Client: A cysteine sits in the binding site of my target, a thioredoxin fold domain-containing protein from Thiomonas.

The target is MLSLTAGVAWAETPLPPVQNLQQSALQAAAKDQPLIVMFSLPNCPFCEKLRRTQYQFMAKEGYVVQQIEITSRTPVTGFDGKPTTGVQLARQFGIRLAPTVLFFGPGGKEIGERITGAPTADFYGAFIDRALKESAQALKAKPGAA

My starting minibinder is MDVEVIKIDNNYVRAKTSDGYYWEISADFDDDDFLYFKYDDDNDDLYLVVVKDDEEKWYKLKKIQ

Backbone model:
């Protein structure tokens, strides 16, 4: 009837939390896309801004977009199929600043240039477009072709 | 307001806001600290928030010309 639940989304614009990076990276690669992961912190205003203005719409367009809470100690499945946590993943990938967005292929290979912080909106779209193009090129190249 | 990171290392942070100003702070940051920015529109203040063990410390950056 009324879309009153839409008002609840304004307090925080959720992205699906990571549960299984190995599976999600394969899901994205099957579409010739990177797995897009935002490393986020609680109370981070720029993290919320990017979710609200960019990444929720990319998710609706069919991109596989997920988030990791950097300080989380809740177990998730890592790229190697083994348990890990948000804090361990942040350490593994050298993440200190939220938001930082990474573009992953199968096995946790970084296939597009990461985006650190929240550059101006006019430039942010260009960073995303560049990372998506780099990722598509990397996914078309055979991983062992070198 | 948007914030571009210019430099982050263990003892220095430099950022640029979308209005064209640069901001900096020197302080000792642990390698295992996590960071985010917060901008206060009302006072034109930029903060670096340092998160360690679920605690937050706020560092006010200095605007530079």
């Amino acid at each position: 009837m009324l879309s009153l639940t839409a008002g609840v989304a304004w307090a925080e614009t959720p992205l699906p939390p990571v549960q299984n990076l190995q599976q999600s990276a394969l899901q994205a690669a099957a579409k010739d896309q990177p797995l897009i992961v935002m490393f986020s912190l609680p109370n981070c205003p720029f993290c919320e801004k990017l979710r609200r203005t960019q990444y929720q719409f990319m998710a609706k367009e069919g991109y596989v977009v997920q988030q990791i809470e950097i300080t989380s100690r809740t177990p998730v499945t890592g790229f190697d199929g083994k348990p890990t946590t948000g804090v361990q993943l942040a350490r593994q990938f050298g993440i200190r600043l939220a938001p930082t967005v990474l573009f992953f292929g199968p096995g946790g290979k970084e296939i597009g240039e990461r985006i650190t912080g929240a550059p101006t909106a006019d430039f942010y779209g260009a960073f995303i477009d560049r990372a998506l193009k780099e990722s598509a090129q990397a996914l078309k190249a055979k991983p062992g072709a070198a | 307001m948007d914030v571009e990171v210019i430099k982050i290392d263990n003892n220095y942070v430099r950022a640029k806001t979308s209005d064209g100003y640069y901001w900096e702070i020197s302080a000792d940051f642990d390698d295992d600290d996590f960071l985010y920015f917060k901008y206060d529109d009302d006072n034109d203040d930029l903060y670096l928030v340092v998160v360690k063990d679920d605690e937050e410390k706020w560092y006010k950056l200095k605007k530079i010309q």

Consultant: That is the target's Cys44. Every structure and binding outcome here is computed, not measured. We compare each mutant with the incumbent, the best design so far.

Client: Take Leu35 to Ile, Tyr36 to Ser and Tyr39 to Leu, on the binder's fourth strand. Leu35 pairs its backbone with the target's Arg96 and Ala98, Tyr36 lies against Leu41, Asn43, Cys44, Pro45 and Ala98, and Tyr39 has no steady contact. Would this mutant lose grip?

Consultant: Yes, its predicted grip loosens greatly. Ile35 keeps the pairing and Leu39 reaches the target's Phe46, but Ser36 retains only Ala98. Losing the ring's broad coverage probably matters.

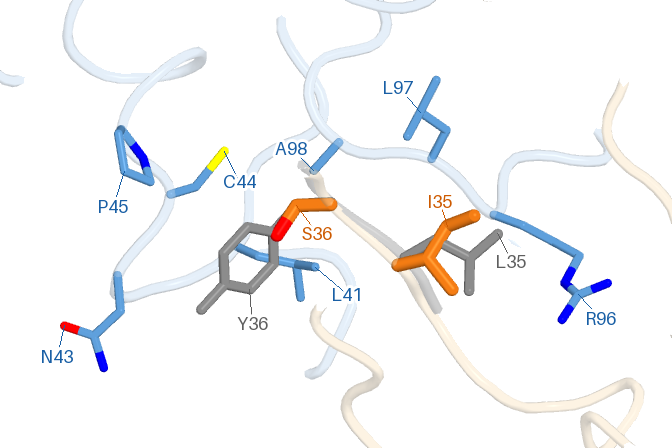
Tyr36 to Ser and Leu35 to Ile near the target's Cys44 and Leu97, with old side chains gray, new ones orange and target residues blue. Only one of the repeated predictions is pictured each time, with dashes for its possible hydrogen bonds; a bond that most other predictions lack is treated as absent in the text.

Client: Is binding impaired by Asp32 to Tyr, Asp33 to Glu and Tyr36 to Gln? The loop aspartates hydrogen-bond through backbone to the target's Arg91 and Arg96, respectively, and Tyr36 bonds to Asn43's backbone.

Consultant: Yes, severely, in the prediction. Both loop bonds vanish. Gln36 keeps the Asn43 bond but loses Pro45 and Ala98, so either region could be responsible.

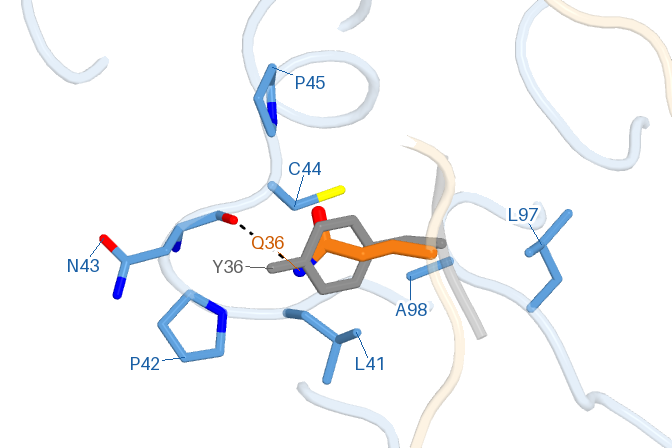
Tyr36 to Gln beside the target's Asn43, Cys44 and Pro45.

Client: Would Val3 to Trp, Phe34 to Asn and Leu35 to Met hurt? First-strand Val3 touches the target's Phe46, Leu35 touches Leu97, and Phe34 nestles among Leu41, Ile70, Thr71, Val87, Ala90, Arg91 and Arg96.

Consultant: Yes, they're predicted to hurt badly. Trp3 keeps Phe46, but Met35 loses Leu97 and Asn34 holds only Leu41 and Ile70. A small polar residue likely underfills that largely greasy pocket.

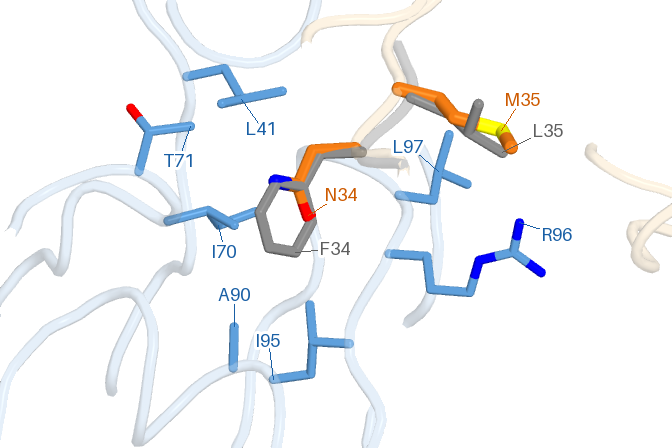
Phe34 to Asn and Leu35 to Met near the target's Leu41, Ile70 and Leu97.

Client: Fourth-strand Phe37 rests on the target's Phe46 and Leu97. Does Phe37 to Leu do anything to binding?

Consultant: Not really, it's predicted to be neutral. Leu37 loses Leu97, and the binder's Asn10 loses its bond to Arg96, but hydrophobic contact with Phe46 remains and may suffice.

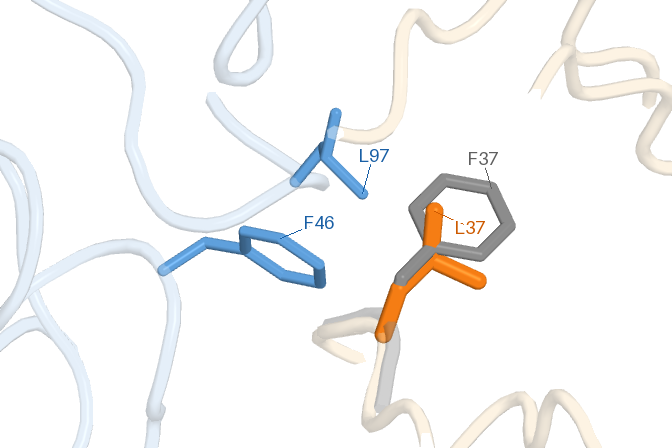
Phe37 to Leu beside the target's Phe46 and Leu97.

Client: Would Asp2 to Asn, Asp33 to Ala and Lys38 to Asp cost grip? Near the N-terminus, Asp2 forms a salt bridge with the target's Lys49 and contacts Thr120 and Ala121. Asp33 bonds to Arg96, and Lys38 touches Pro45.

Consultant: No, the modelled grip tightens, and this becomes the incumbent. Asn2 hydrogen-bonds to Lys49 and the Ala118 and Pro119 backbone, while the binder's Met1 gains a backbone bond to Lys49. Ala33 and Asp38 keep the old contacts. An amide both donates and accepts hydrogen bonds, which may help, though no mutation is isolated.

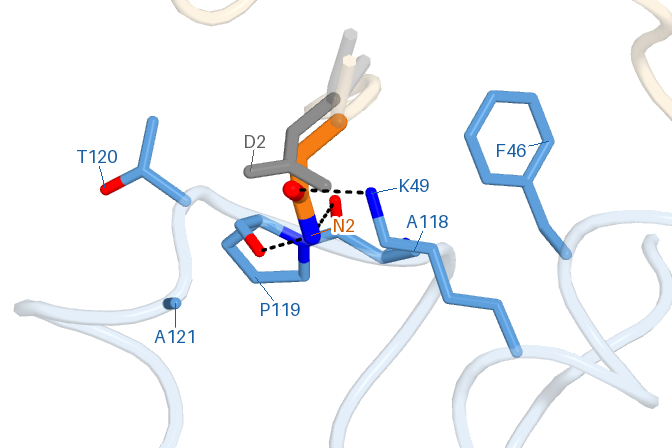
Asp2 to Asn among the target's Lys49, Ala118 and Pro119.

Client: Is binding impaired by Met1 to Gln, given that bond to Lys49?

Consultant: Not at all; predicted binding is enhanced, and Gln1 carries forward. It only grazes the target's Phe46 and Lys49, so the contacts don't explain the gain.

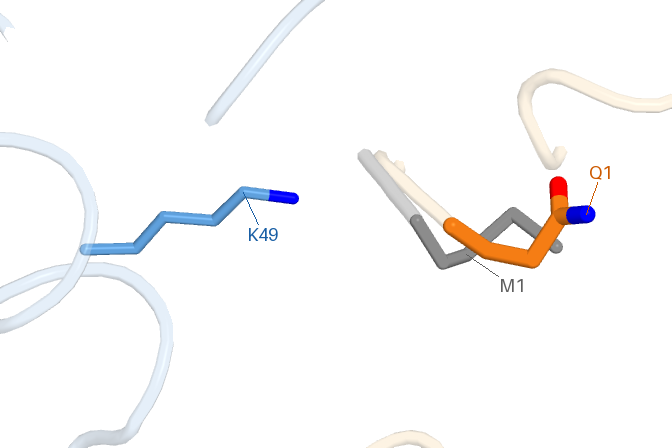
Met1 to Gln near the target's Lys49.

Client: Tyr39 now brushes the target's Phe46. Would Tyr39 to Glu hurt?

Consultant: Yes, it's predicted to hurt. Glu39 packs against Phe46, and a charge may be unwelcome beside that nonpolar ring.

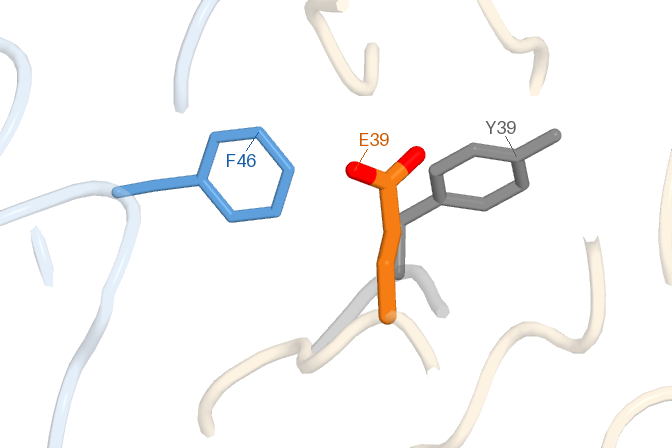
Tyr39 to Glu beside the target's Phe46.

Client: Do Ile8 to Leu, Tyr36 to Thr and Phe37 to Tyr change anything? First-strand Ile8 touches the target's Leu97, Tyr36 covers the Cys44 region, and Phe37 spans Phe46 and Leu97.

Consultant: Yes, they weaken computed binding. Tyr37 keeps both partners, but Leu8 slips back from Leu97. Thr36 bonds to Ala98's backbone yet abandons Asn43 through Pro45, plausibly the larger loss.

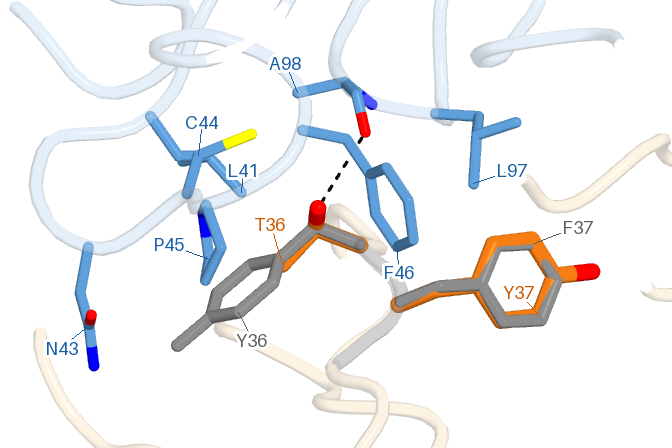
Tyr36 to Thr and Phe37 to Tyr near the target's Pro45, Phe46 and Ala98.

Client: Would grip suffer with the loop mutations Asn2 to His, Asn10 to Thr and Ser18 to His? Asn2 bonds to the target's Lys49, Ala118 and Pro119, Asn10 bonds to Arg96, and Ser18 skims Thr120.

Consultant: Yes, it's expected to loosen. His2 trades those bonds for one to Ala121, and Thr10 loses Arg96. His18 settles against Thr120, apparently too little compensation.

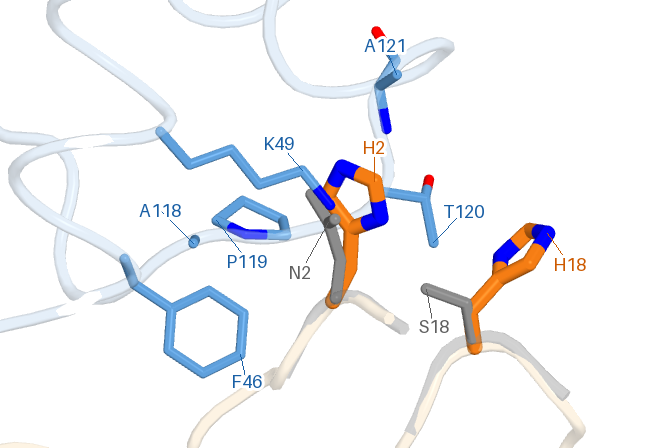
Asn2 to His and Ser18 to His near the target's Lys49, Thr120 and Ala121.

Client: Is binding impaired by Val3 to Trp, Ser18 to Gln and Leu35 to Glu? The originals meet the target's Phe46, Thr120 and Leu97, respectively.

Consultant: Yes, heavily, as modelled. Trp3 spreads onto Leu97, Gly117 and Ala118, Gln18 packs against Thr120, and Glu35 swaps Leu97 for a salt bridge with Arg96. The binder's Phe37 loses Phe46. Crowding by tryptophan or charge beside Leu97 could be responsible.

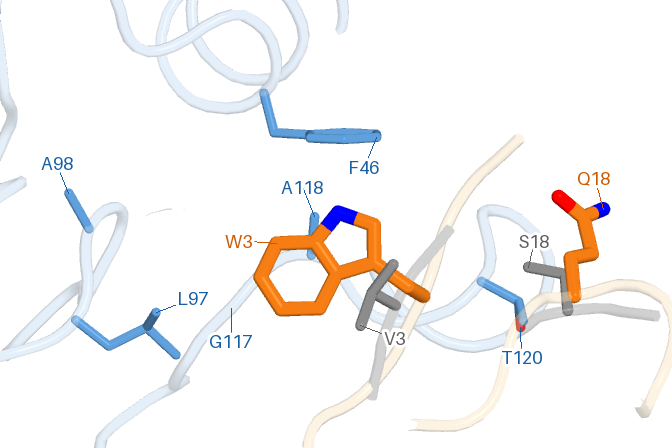
Val3 to Trp and Ser18 to Gln near the target's Phe46, Leu97 and Thr120.

Client: Would Val5 to Pro, Phe29 to Ile and Asp54 to Gly hurt? First-strand Val5 grazes the target's Leu97 and Thr116. In the loops, Phe29 grazes Arg96 and Asp54 has no steady partner.

Consultant: No, they should help, actually, and all join the incumbent. Pro5 sits firmly against Leu97 and Thr116, while the other contacts are unchanged. Proline's compact, rigid ring may suit this patch, though the credit could be shared.

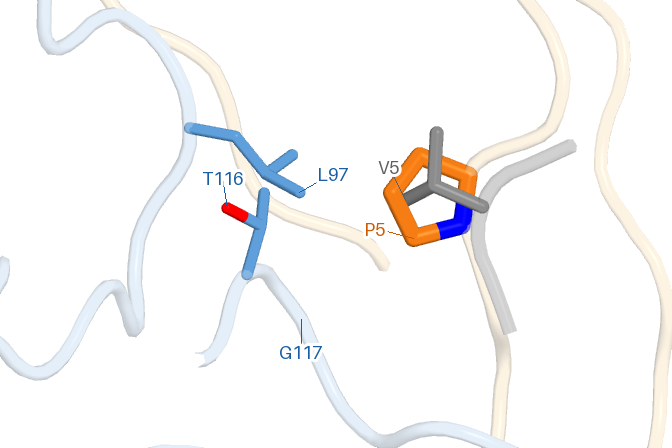
Val5 to Pro beside the target's Leu97 and Thr116.

Client: Do Asp30 to Asn, Phe34 to Asn and Tyr36 to Leu affect binding? Asp30 has a backbone bond to the target's Arg96, Phe34 fills the Ile70 pocket, and Tyr36 covers Cys44.

Consultant: Yes, predicted binding weakens. Asn30 keeps its bond, but Asn34 touches only Leu41 and Ile70, and Leu36 only Leu41 and Cys44. Shrinking both aromatics probably leaves gaps.

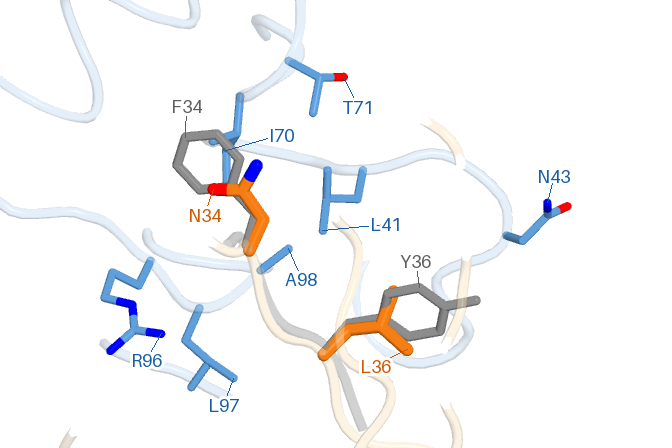
Tyr36 to Leu and Phe34 to Asn near the target's Leu41, Asn43 and Ile70.

Client: Would Asp31 to Trp, Asp32 to Gln and Asp38 to Ile loosen the grip? Asp31 brushes the target's Arg96, Asp32 bonds to Arg91, and Asp38 touches Pro45.

Consultant: No, the predicted grip stays about the same, so the incumbent stands. Trp31 gains a backbone bond to Arg96, and the other contacts persist. Reliance on backbone may explain the loop's tolerance here.

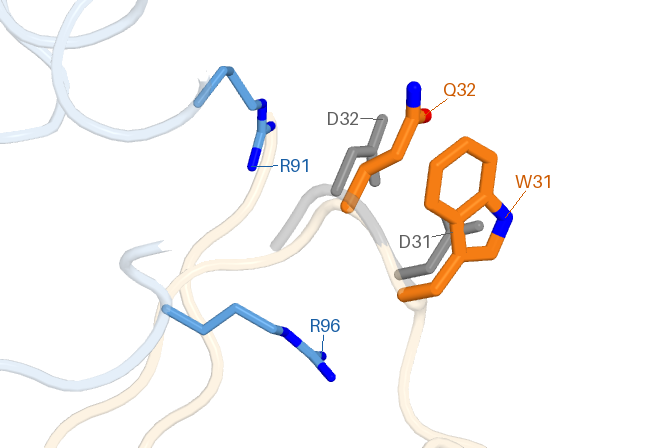
Asp32 to Gln and Asp31 to Trp beside the target's Arg91 and Arg96.

Client: Is binding impaired by Glu4 to Thr, Phe37 to Trp and Val51 to Asn? First-strand Glu4 packs against the target's Pro119 and hydrogen-bonds to Thr120. Phe37 spans Phe46 and Leu97, and fifth-strand Val51 skims Leu41 and Thr71.

Consultant: Yes, impaired in the model. Thr4 loses Thr120, perhaps for lack of reach. Trp37 and Asn51 keep their contacts, but the binder's Pro5 loses Thr116 and Ile8 loses Leu97, suggesting a shifted first strand.

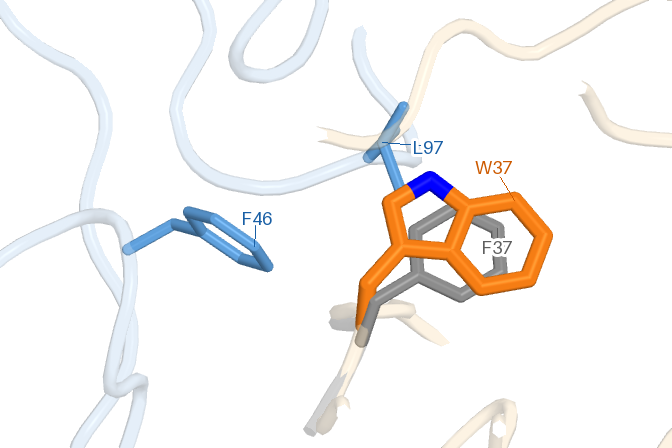
Phe37 to Trp beside the target's Phe46 and Leu97.

Client: Seventh-strand Lys62 has no steady target contact. Would Lys62 to Arg hurt?

Consultant: No real effect is predicted. Arg62 keeps the charge and also stays clear of the target. The incumbent stays.

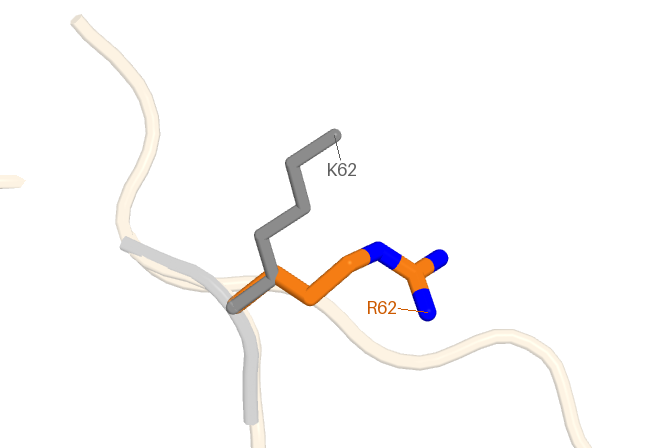
Lys62 to Arg, with no target residue close enough to draw.

Client: Do Val3 to Asn, Glu4 to Ile and Phe34 to Leu do anything? Val3 touches the target's Phe46 and pairs with Ala118's backbone, Glu4 holds Thr120, and Phe34 occupies its pocket.

Consultant: Yes, they sharply weaken predicted binding. Asn3 gives up both partners for a Thr120 bond, Ile4 loses its hydrogen bonds, and Leu34 misses Thr71, Ala90 and Arg91. Both the N-terminal attachment and the pocket seem to suffer.

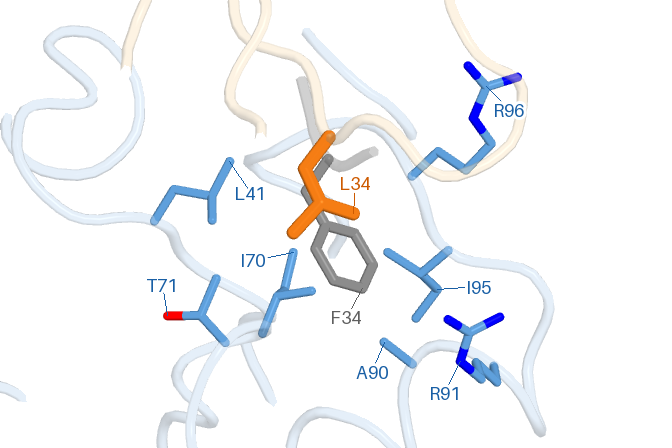
Phe34 to Leu among the target's Leu41, Ile70 and Arg96.

Client: Would Asn2 to Glu, Pro5 to Glu and Tyr36 to Trp lose grip? Asn2 bonds to the target's Lys49 and Pro119, Pro5 touches Leu97 and Thr116, and Tyr36 bonds to Asn43.

Consultant: Yes, the computed grip loosens greatly. Glu2 forms a salt bridge with Lys49, but Glu5 has no steady contact and the binder's Val3 unpairs from Ala118. Trp36 loses Ala98 and the Asn43 bond, so size alone seems no substitute for tyrosine.

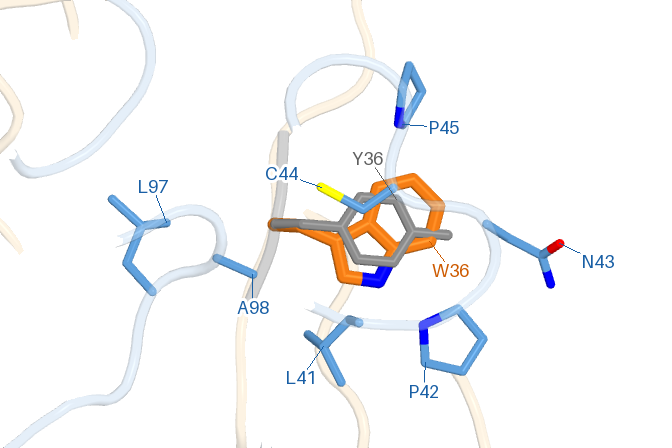
Tyr36 to Trp beside the target's Asn43, Cys44 and Pro45.

Client: Which design is best overall?

Consultant: The incumbent, carrying Gln1, Asn2, Pro5, Ile29, Ala33, Asp38 and Gly54. Its interface is confidently modelled, and it is predicted to bind far better than the start.

Its sequence is QNVEPIKIDNNYVRAKTSDGYYWEISADIDDDAFLYFDYDDDNDDLYLVVVKDGEEKWYKLKKIQ

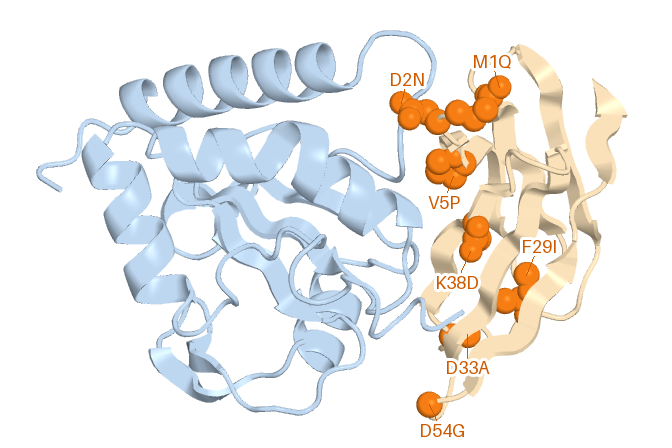
The final complex, with the target pale blue, the binder pale orange and side chains that differ from the start as orange spheres.

Client: So what does this target want?

Consultant: The predictions favor the binder's Phe34 in the pocket by the target's Ile70, Tyr36 over Cys44 and Pro45, and Leu35 against Leu97, its backbone paired with Arg96 and Ala98. Every mutant altering these fares worse, though always with other mutations present. Position 37 suits Phe or Leu against Phe46.

At the N-terminus, they favor Gln1, compact nonpolar Val3 and Pro5, and hydrogen bonding from Asn2 and Glu4 to the target's Pro119 and Thr120. Positions 31 to 33 and 38 look more tolerant, provided the loop keeps its backbone bonds to the arginines. They disfavor shrinking the aromatics at 34 and 36, tryptophan at 3, and glutamate at 5, 35 or 39, beside the target's hydrophobic Leu97 and Phe46.